User: Which surface of the DUF3231 domain-containing protein from Bacillaceae does this minibinder cover?

The target is MPNIFEAIIDYIKTTNDNEPKPRPHIGEAMGCWLYFTALAEEIPALEASLNTTTDNELISLLNNSLDLAQHQLDVLRNLMINEGIPLSQVAESKPKSDPNSVPLGVKVTDEEIANFISLKVASNIILCSTNMSQCIRNDIGLMWARFHAEKMIFGMELKTAMRKRGWIKVPPYFYPPGAPSN

The starting binder is DYIEEIKELIDKIKNAKSFEELQKAADQAFDLLEYIFDNSDDDDDDDDDDFLSVQAAANAIRSILAEKMDQ

Backbone model:
Amino acid sequence: MPNIFEAIIDYIKTTNDNEPKPRPHIGEAMGCWLYFTALAEEIPALEASLNTTTDNELISLLNNSLDLAQHQLDVLRNLMINEGIPLSQVAESKPKSDPNSVPLGVKVTDEEIANFISLKVASNIILCSTNMSQCIRNDIGLMWARFHAEKMIFGMELKTAMRKRGWIKVPPYFYPPGAPSN
Amino acid sequence: DYIEEIKELIDKIKNAKSFEELQKAADQAFDLLEYIFDNSDDDDDDDDDDFLSVQAAANAIRSILAEKMDQ
């Protein structure tokens, strides 16, 4: 395998001049737009989930996820405005309502909510990783590294709670004929 | 100067006992990395060690977190 550390150092050295920062290239701008759109979609879904559950641990996880999503959205919005990258439309905030009044035919379970959040976290982690790999501007790359780390930490908290509650869907282990045991 | 502070924060991330500790240590580490990076833009000297340390530290943090996720 090539030395990833040396490749990262070479990338940093090529962008460590004292010239004014270039405008983001089309890939950097698209990465910002896609992640902004994902967060803008995620926030009202988290709010709707808060209107559905009465489980205190899940409520705490949802509020943590919402706070993180809002913080990242605010940071990203400021970058996009400063760079002239168009913002996608954000959905209106969901009004607060009584979770005990949700009709049975539309009510999702706590397990379904947790698995939905887990999917969104996984998608956010992949987007951050993709955006880092496409970045030339080191300031934008560091932002993606930070967003990536923040989503991984929340993902660990969510996974721990889901494992404790039996909400994780574990694929069966695969033991094909002739496969080594180790 | 900042290298030792970053190493201490990375150790805190590695050894965190709660998600609150992990989040706080990671947040402090990225605040410091962003500070170092922002102040290195005004430096046209041979400050390569500090700049190399920022991206190496960010990658080390992400590697530690990825390993923890697999636990």
């Amino acid at each position: 395998m090539p030395n990833i550390f040396e490749a990262i150092i070479d990338y940093i050295k090529t962008t460590n001049d004292n010239e004014p920062k270039p405008r983001p290239h089309i890939g950097e701008a698209m990465g910002c737009w896609l992640y902004f759109t994902a967060l803008a979609e995620e926030i009202p879904a988290l709010e709707a989930s808060l209107n559905t559950t009465t489980d205190n641990e899940l409520i705490s996880l949802l509020n943590n996820s919402l706070d993180l999503a809002q913080h990242q959205l605010d940071v990203l919005r400021n970058l996009m405005i400063n760079e002239g990258i168009p913002l996608s439309q954000v959905a209106e905030s969901k009004p607060k309502s009584d979770p005990n009044s949700v009709p049975l035919g539309v009510k999702v379970t706590d397990e379904e909510i947790a698995n939905f959040i887990s999917l969104k976290v996984a998608s956010n982690i992949i987007l951050c990783s993709t955006n880092m790999s496409q970045c030339i501007r080191n300031d934008i790359g560091l932002m993606w590294a930070r967003f990536h780390a923040e989503k991984m930490i929340f993902g660990m908290e969510l996974k721990t709670a889901m494992r404790k509650r039996g909400w994780i869907k574990v694929p069966p282990y695969f033991y094909p004929p002739g496969a080594p045991s180790n | 100067d900042y290298i030792e502070e970053i190493k201490e924060l990375i150790d805190k991330i590695k050894n965190a006992k709660s998600f609150e500790e992990l989040q706080k240590a990671a947040d402090q580490a990225f605040d410091l990395l962003e500070y170092i990076f922002d102040n290195s833009d005004d430096d046209d000297d041979d400050d390569d060690d500090d700049f190399l340390s920022v991206q190496a530290a960010a990658n080390a943090i992400r590697s530690i977190l990825a390993e923890k996720m697999d636990q």

Advisor: Mainly a helical stretch from N138 to T160 of the target, where nonpolar L142, A145, A149, M152, I153 and M156 lie beside charged R146 and E157. The binder meets it with helices 2 and 3. All structures and binding changes here are computed, and none is confirmed by measurement. Mutations always refer to the binder, and residues numbered above 71 belong to the target.

User: In trial 1, would L65V with M69L bind more weakly or more strongly than the starting design?

Advisor: Much more weakly, by prediction. On helix 3, L65 spans the target's A149, M152, I153 and M156, whereas the shorter valine reaches only I153. L69 keeps nonpolar contacts but loses the backbone hydrogen bond to K159, and the binder shifts. The start remains the current lead.

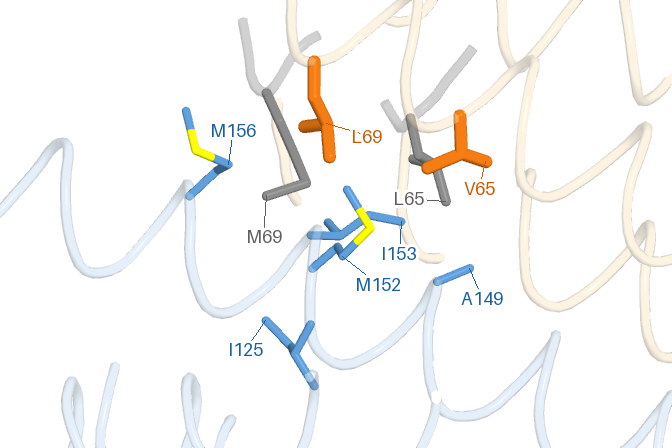
L65V and M69L near the target's M152, I153 and M156, with old side chains gray, new ones orange and target residues blue. These views use one predicted model apiece and draw its polar contacts as dashes; only those that persist from model to model count as bonds in the text.

User: Is trial 2, F19I with R62N, an upgrade for binding?

Advisor: Yes, it's a predicted upgrade, and it becomes the current lead. I19 on helix 2 keeps the target's M156 and E157 but gives up T160. On helix 3, R62 lies against M132, A145 and M152 and hydrogen-bonds to H148, while N62 bonds to the backbone of A145 and A149. A compact amide may suit this spot beside small alanines, though neither mutation is tested alone.

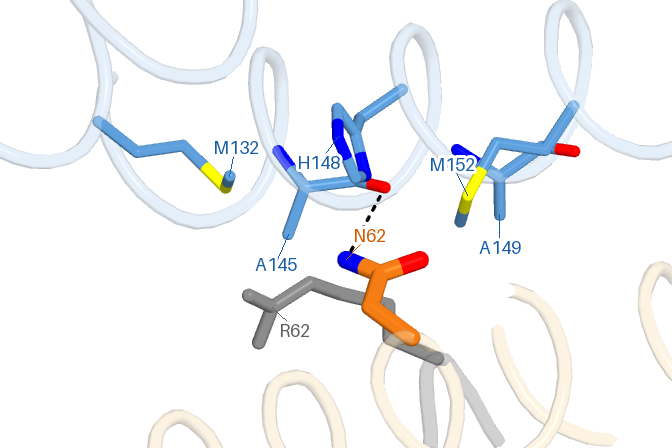
R62N beside the target's A145, H148, A149 and M152.

User: Would trial 3, L65A with M69Q, compromise the binder's hold?

Advisor: Yes, likely severely: the prediction finds no reliable binding position. Alanine removes most of L65's nonpolar bulk, and glutamine puts a polar group where M69 meets the target's I125, M152 and M156. Both plausibly undermine this hydrophobic patch.

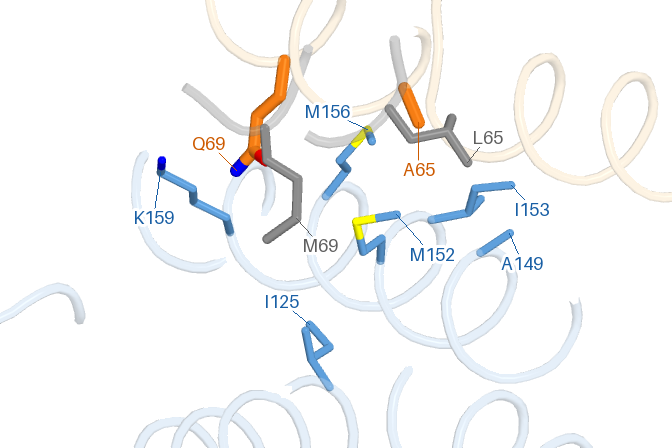
L65A and M69Q overlaid on the earlier pose, near the target's M152, I153 and M156.

User: Is trial 4, I19W with L33V, weaker or stronger than the current lead?

Advisor: Far weaker, most likely. W19 adds the target's T160 to the contacts of I19, and V33 on helix 2, like L33, only grazes L142. But the binder shifts, and N62 loses its bond to A149. The bulky indole may be hard to accommodate.

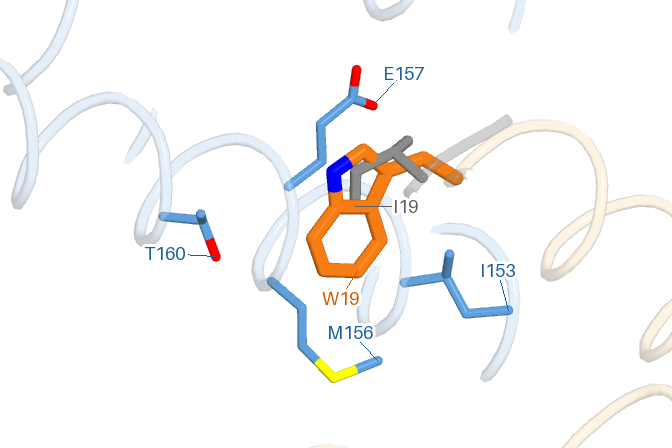
I19W beside the target's M156, E157 and T160.

User: Is I19Q with Q23N an upgrade in trial 5?

Advisor: No, it's a predicted downgrade. Q19 hydrogen-bonds to the backbone of the target's I153 but leaves M156, and the shorter N23 on helix 2 hardly reaches I153, where Q23 rests. The pose moves, and the new bond apparently doesn't repay the lost packing.

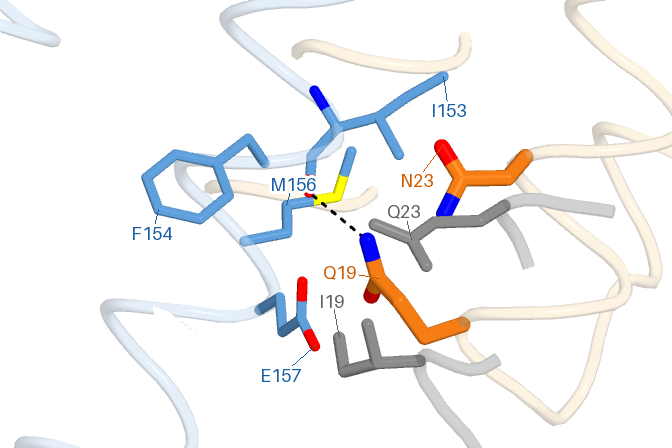
I19Q and Q23N near the target's I153, M156 and E157.

User: Would F30L with L65H loosen the hold in trial 6?

Advisor: Yes, drastically by prediction, with no dependable pose emerging. The F30 ring on helix 2 covers the target's L142, A145, R146 and A149. Leucine offers less surface, and histidine brings polarity to the nonpolar site of L65. Either could be responsible.

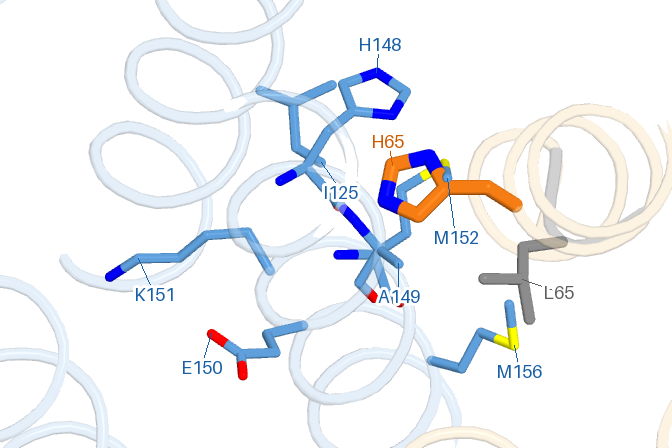
L65H overlaid on the earlier pose, near the target's A149, M152 and M156.

User: Does trial 7, A66W with K68V, bind more weakly or more strongly?

Advisor: More weakly, in the prediction. On helix 3, A66 only brushes the target's M152, while W66 lies against it and H148. However, V68 loses K68's contact with M156, the binder moves, and M69 leaves I125 and K159. The added bulk may displace its neighbours.

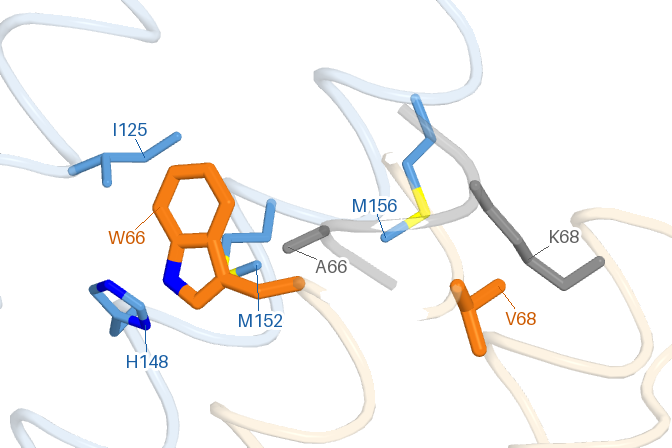
A66W and K68V near the target's H148, M152 and M156.

User: Is trial 8, F37L with F51I, an upgrade?

Advisor: Yes, a computed upgrade, and it becomes the current lead. L37 on helix 2 keeps the target's N138 and D139 and adds L142. I51 on helix 3 skims N138, where F51 has no lasting contact. The binder's L33 also settles against L142, and Q55 hydrogen-bonds to N138. Smaller aliphatic side chains may let this end sit closer.

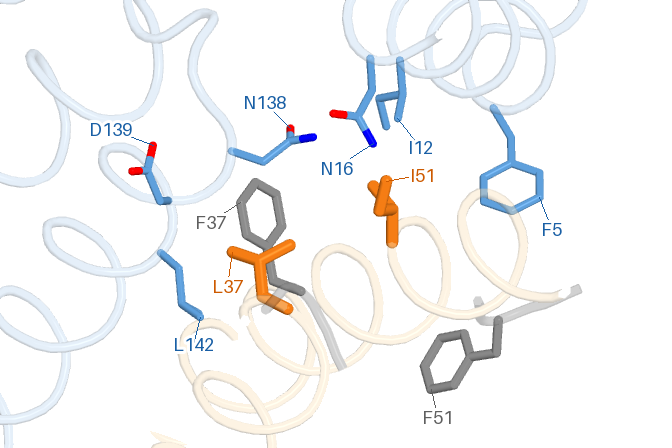
F37L and F51I near the target's N138, D139 and L142.

User: Trial 9 applies L65V and M69L to this new lead. Would that compromise the hold?

Advisor: Yes, the predicted loss is large. V65 keeps only a faint touch on the target's I153, and L69 loses I125 and the K159 bond. The binder shifts and K68 leaves M156, so the pair again seems to loosen this patch.

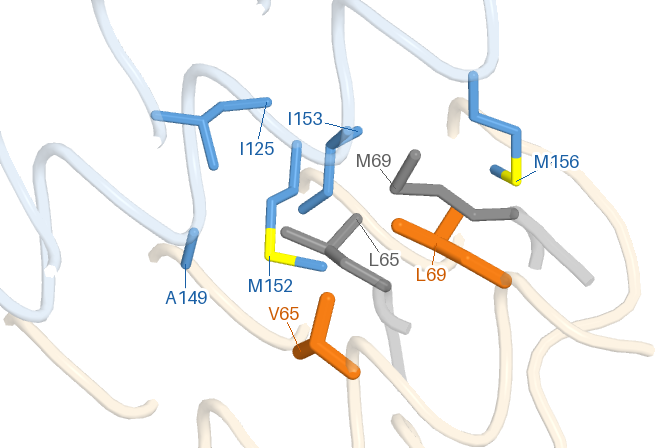
L65V and M69L near the target's I125, M152, I153 and M156.

User: Is trial 10, Q23R with D70A, weaker or stronger?

Advisor: Probably neither; the predictions are roughly equal, so the current lead stays. R23 keeps the target's I153 and adds a salt bridge to E157, perhaps too exposed to water to be worth much. Position 70 on helix 3 makes no stable contact either way.

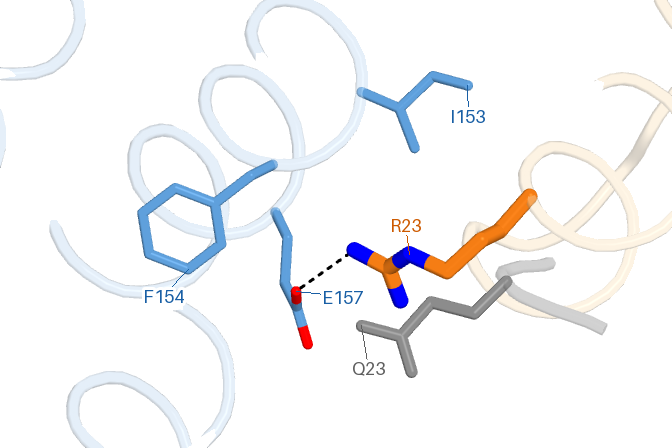
Q23R beside the target's I153 and E157.

User: Is Q23R with Q55N an upgrade in trial 11?

Advisor: No, it's predicted to be a sideways move and isn't kept. R23 again pairs with the target's E157, while the shorter N55 loses the hydrogen bond to N138. The effects may be small or may cancel.

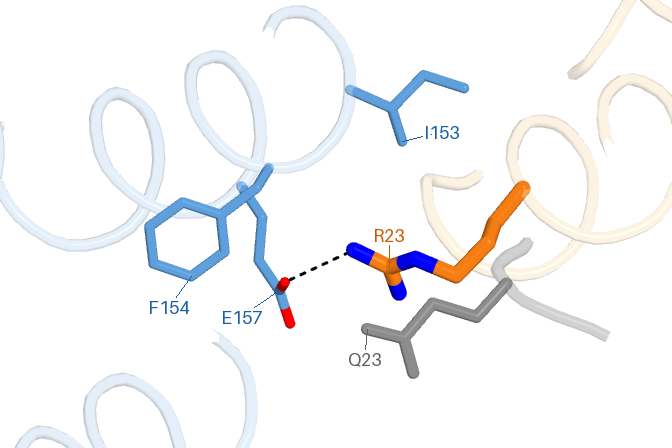
Q23R near the target's I153, F154 and E157.

User: Would trial 12, F30W with E34A, compromise the hold?

Advisor: Yes, it's expected to weaken. W30 covers the same target residues as F30. On helix 2, E34 lies along L142 and forms a salt bridge with R146, which alanine cannot do. The binder's D27 also loses its backbone hydrogen bond to R146. Poorer pairing with that arginine is a plausible cause.

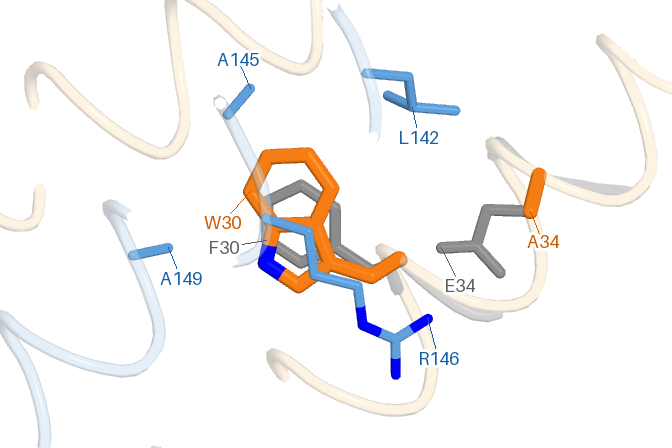
F30W and E34A near the target's L142, A145, R146 and A149.

User: Does trial 13, L22T with Q55N, come out weaker or stronger?

Advisor: About equal, by prediction, so it isn't carried forward. T22 on helix 2 keeps the target's I153 but loses M156, as do the binder's L65 and K68, and N55 drops the N138 bond. The contacts don't explain why this costs so little.

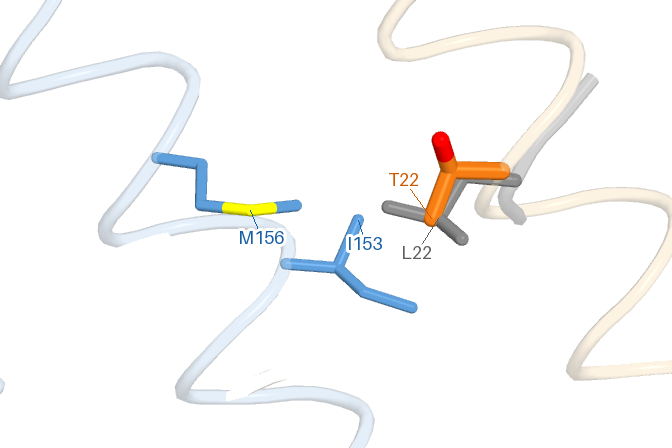
L22T beside the target's I153 and M156.

User: Is trial 14, A26L with E34A, an upgrade?

Advisor: No, it's a steep predicted downgrade. L26 on helix 2 presses against the target's I153, which A26 only grazes, but the binder shifts and L65 loses I153. A34 again forfeits the R146 salt bridge. Crowding may compound the missing charge.

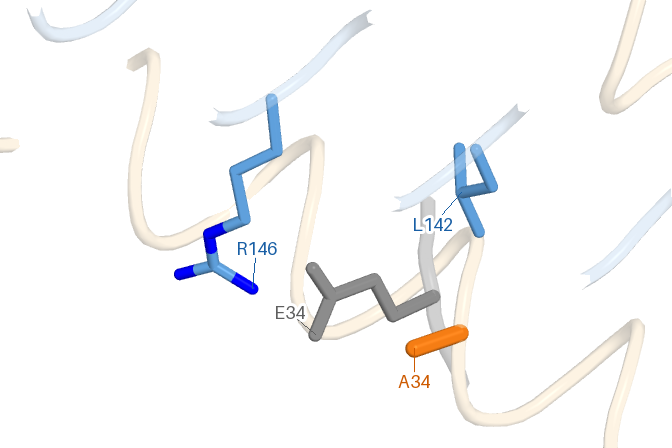
E34A beside the target's L142 and R146.

User: Would F30W with E34W compromise the hold in trial 15?

Advisor: Yes, probably badly. W30 preserves the contacts of F30, and W34 meets the target's D139, L142 and M143, but its salt bridge to R146 is gone. So are the backbone bonds from the binder's D27 to R146 and N62 to A149. Aromatic surface seems a poor substitute for the acid.

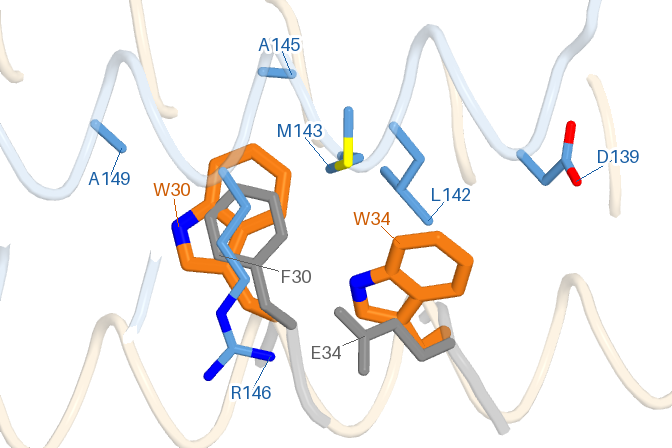
F30W and E34W near the target's L142, M143 and R146.

User: Is trial 16, I51A with L65F, weaker or stronger?

Advisor: Much weaker, most likely. A51 loses a light touch on the target's N138, and F65 keeps A149, M152 and I153 but not M156. The binder moves, breaking the bonds from Q55 to N138 and N62 to A149. The rigid ring may fit less well than leucine.

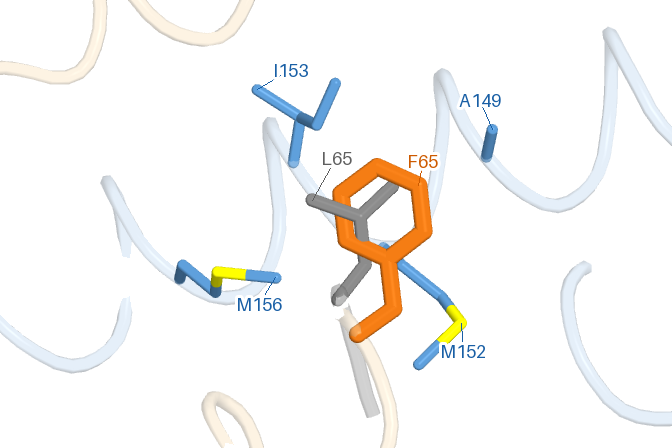
L65F beside the target's A149, M152, I153 and M156.

User: Is Q23R with L65V an upgrade in trial 17?

Advisor: No, the prediction shows a sideways move, and the current lead stays. R23 bridges to the target's E157, and V65 retains M152 and I153 while losing A149 and M156. Valine can therefore be tolerated here. Its earlier losses may reflect M69L or the combination, unless R23 is compensating.

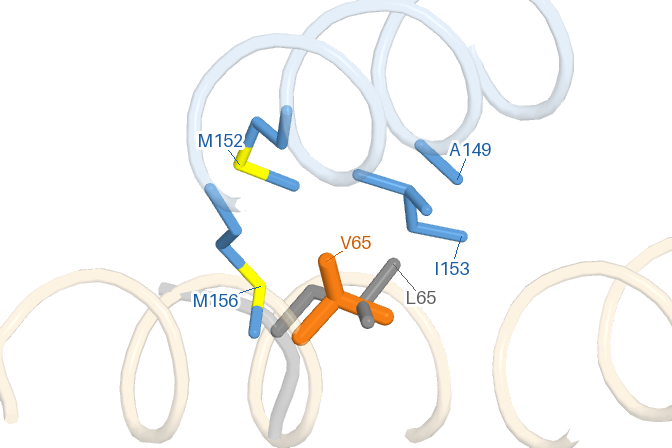
L65V beside the target's A149, M152, I153 and M156.

User: Would trial 18, E4D with D11E, compromise the hold?

Advisor: Unlikely; the modelled hold stays about the same, and neither is kept. Both swaps preserve charge on helix 1, with no persistent target contact before or after.

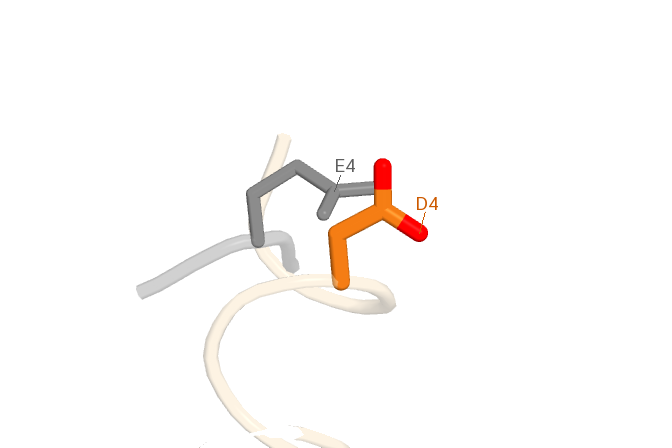
E4D, with no target residue close enough to be drawn.

User: Which design is best overall?

Advisor: The one from trial 8, carrying F19I, F37L, F51I and R62N. It is predicted to bind better than the start, with a confidently modelled interface.

Its sequence is DYIEEIKELIDKIKNAKSIEELQKAADQAFDLLEYILDNSDDDDDDDDDDILSVQAAANAINSILAEKMDQ

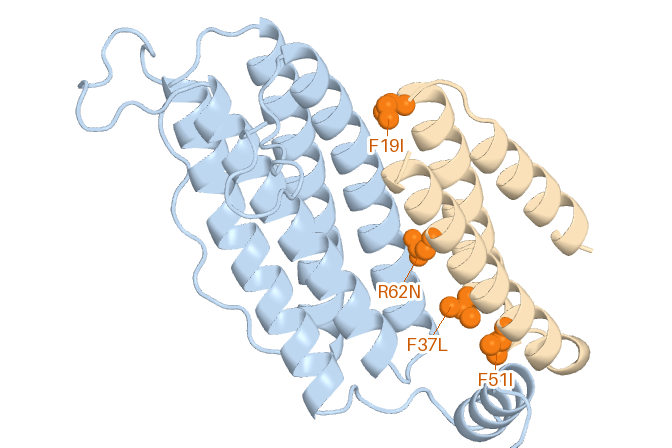
The final complex, with the target pale blue, the binder pale orange and side chains that differ from the start as orange spheres.

User: What does this target want from a binder?

Advisor: The predictions favor moderately sized nonpolar side chains over the target's M152, I153 and M156, supplied by the binder's I19, L65 and M69. They favor F30 across L142 to A149, with acidic D27, D31 and E34 around R146. They also favor N62 bonding to the backbone at A145 and A149, and aliphatic L37 and I51 near N138. Mutations come in pairs throughout, so these individual preferences are inferences.

The predictions argue against losing the acid at binder position 34, changing 65 and 69 together, putting polar groups at 19 or 65, and adding bulk at 19, 26, 65 or 66. Positions 22, 23 and 55 appear more forgiving, and an extra salt bridge to the target's E157 brings no clear predicted gain.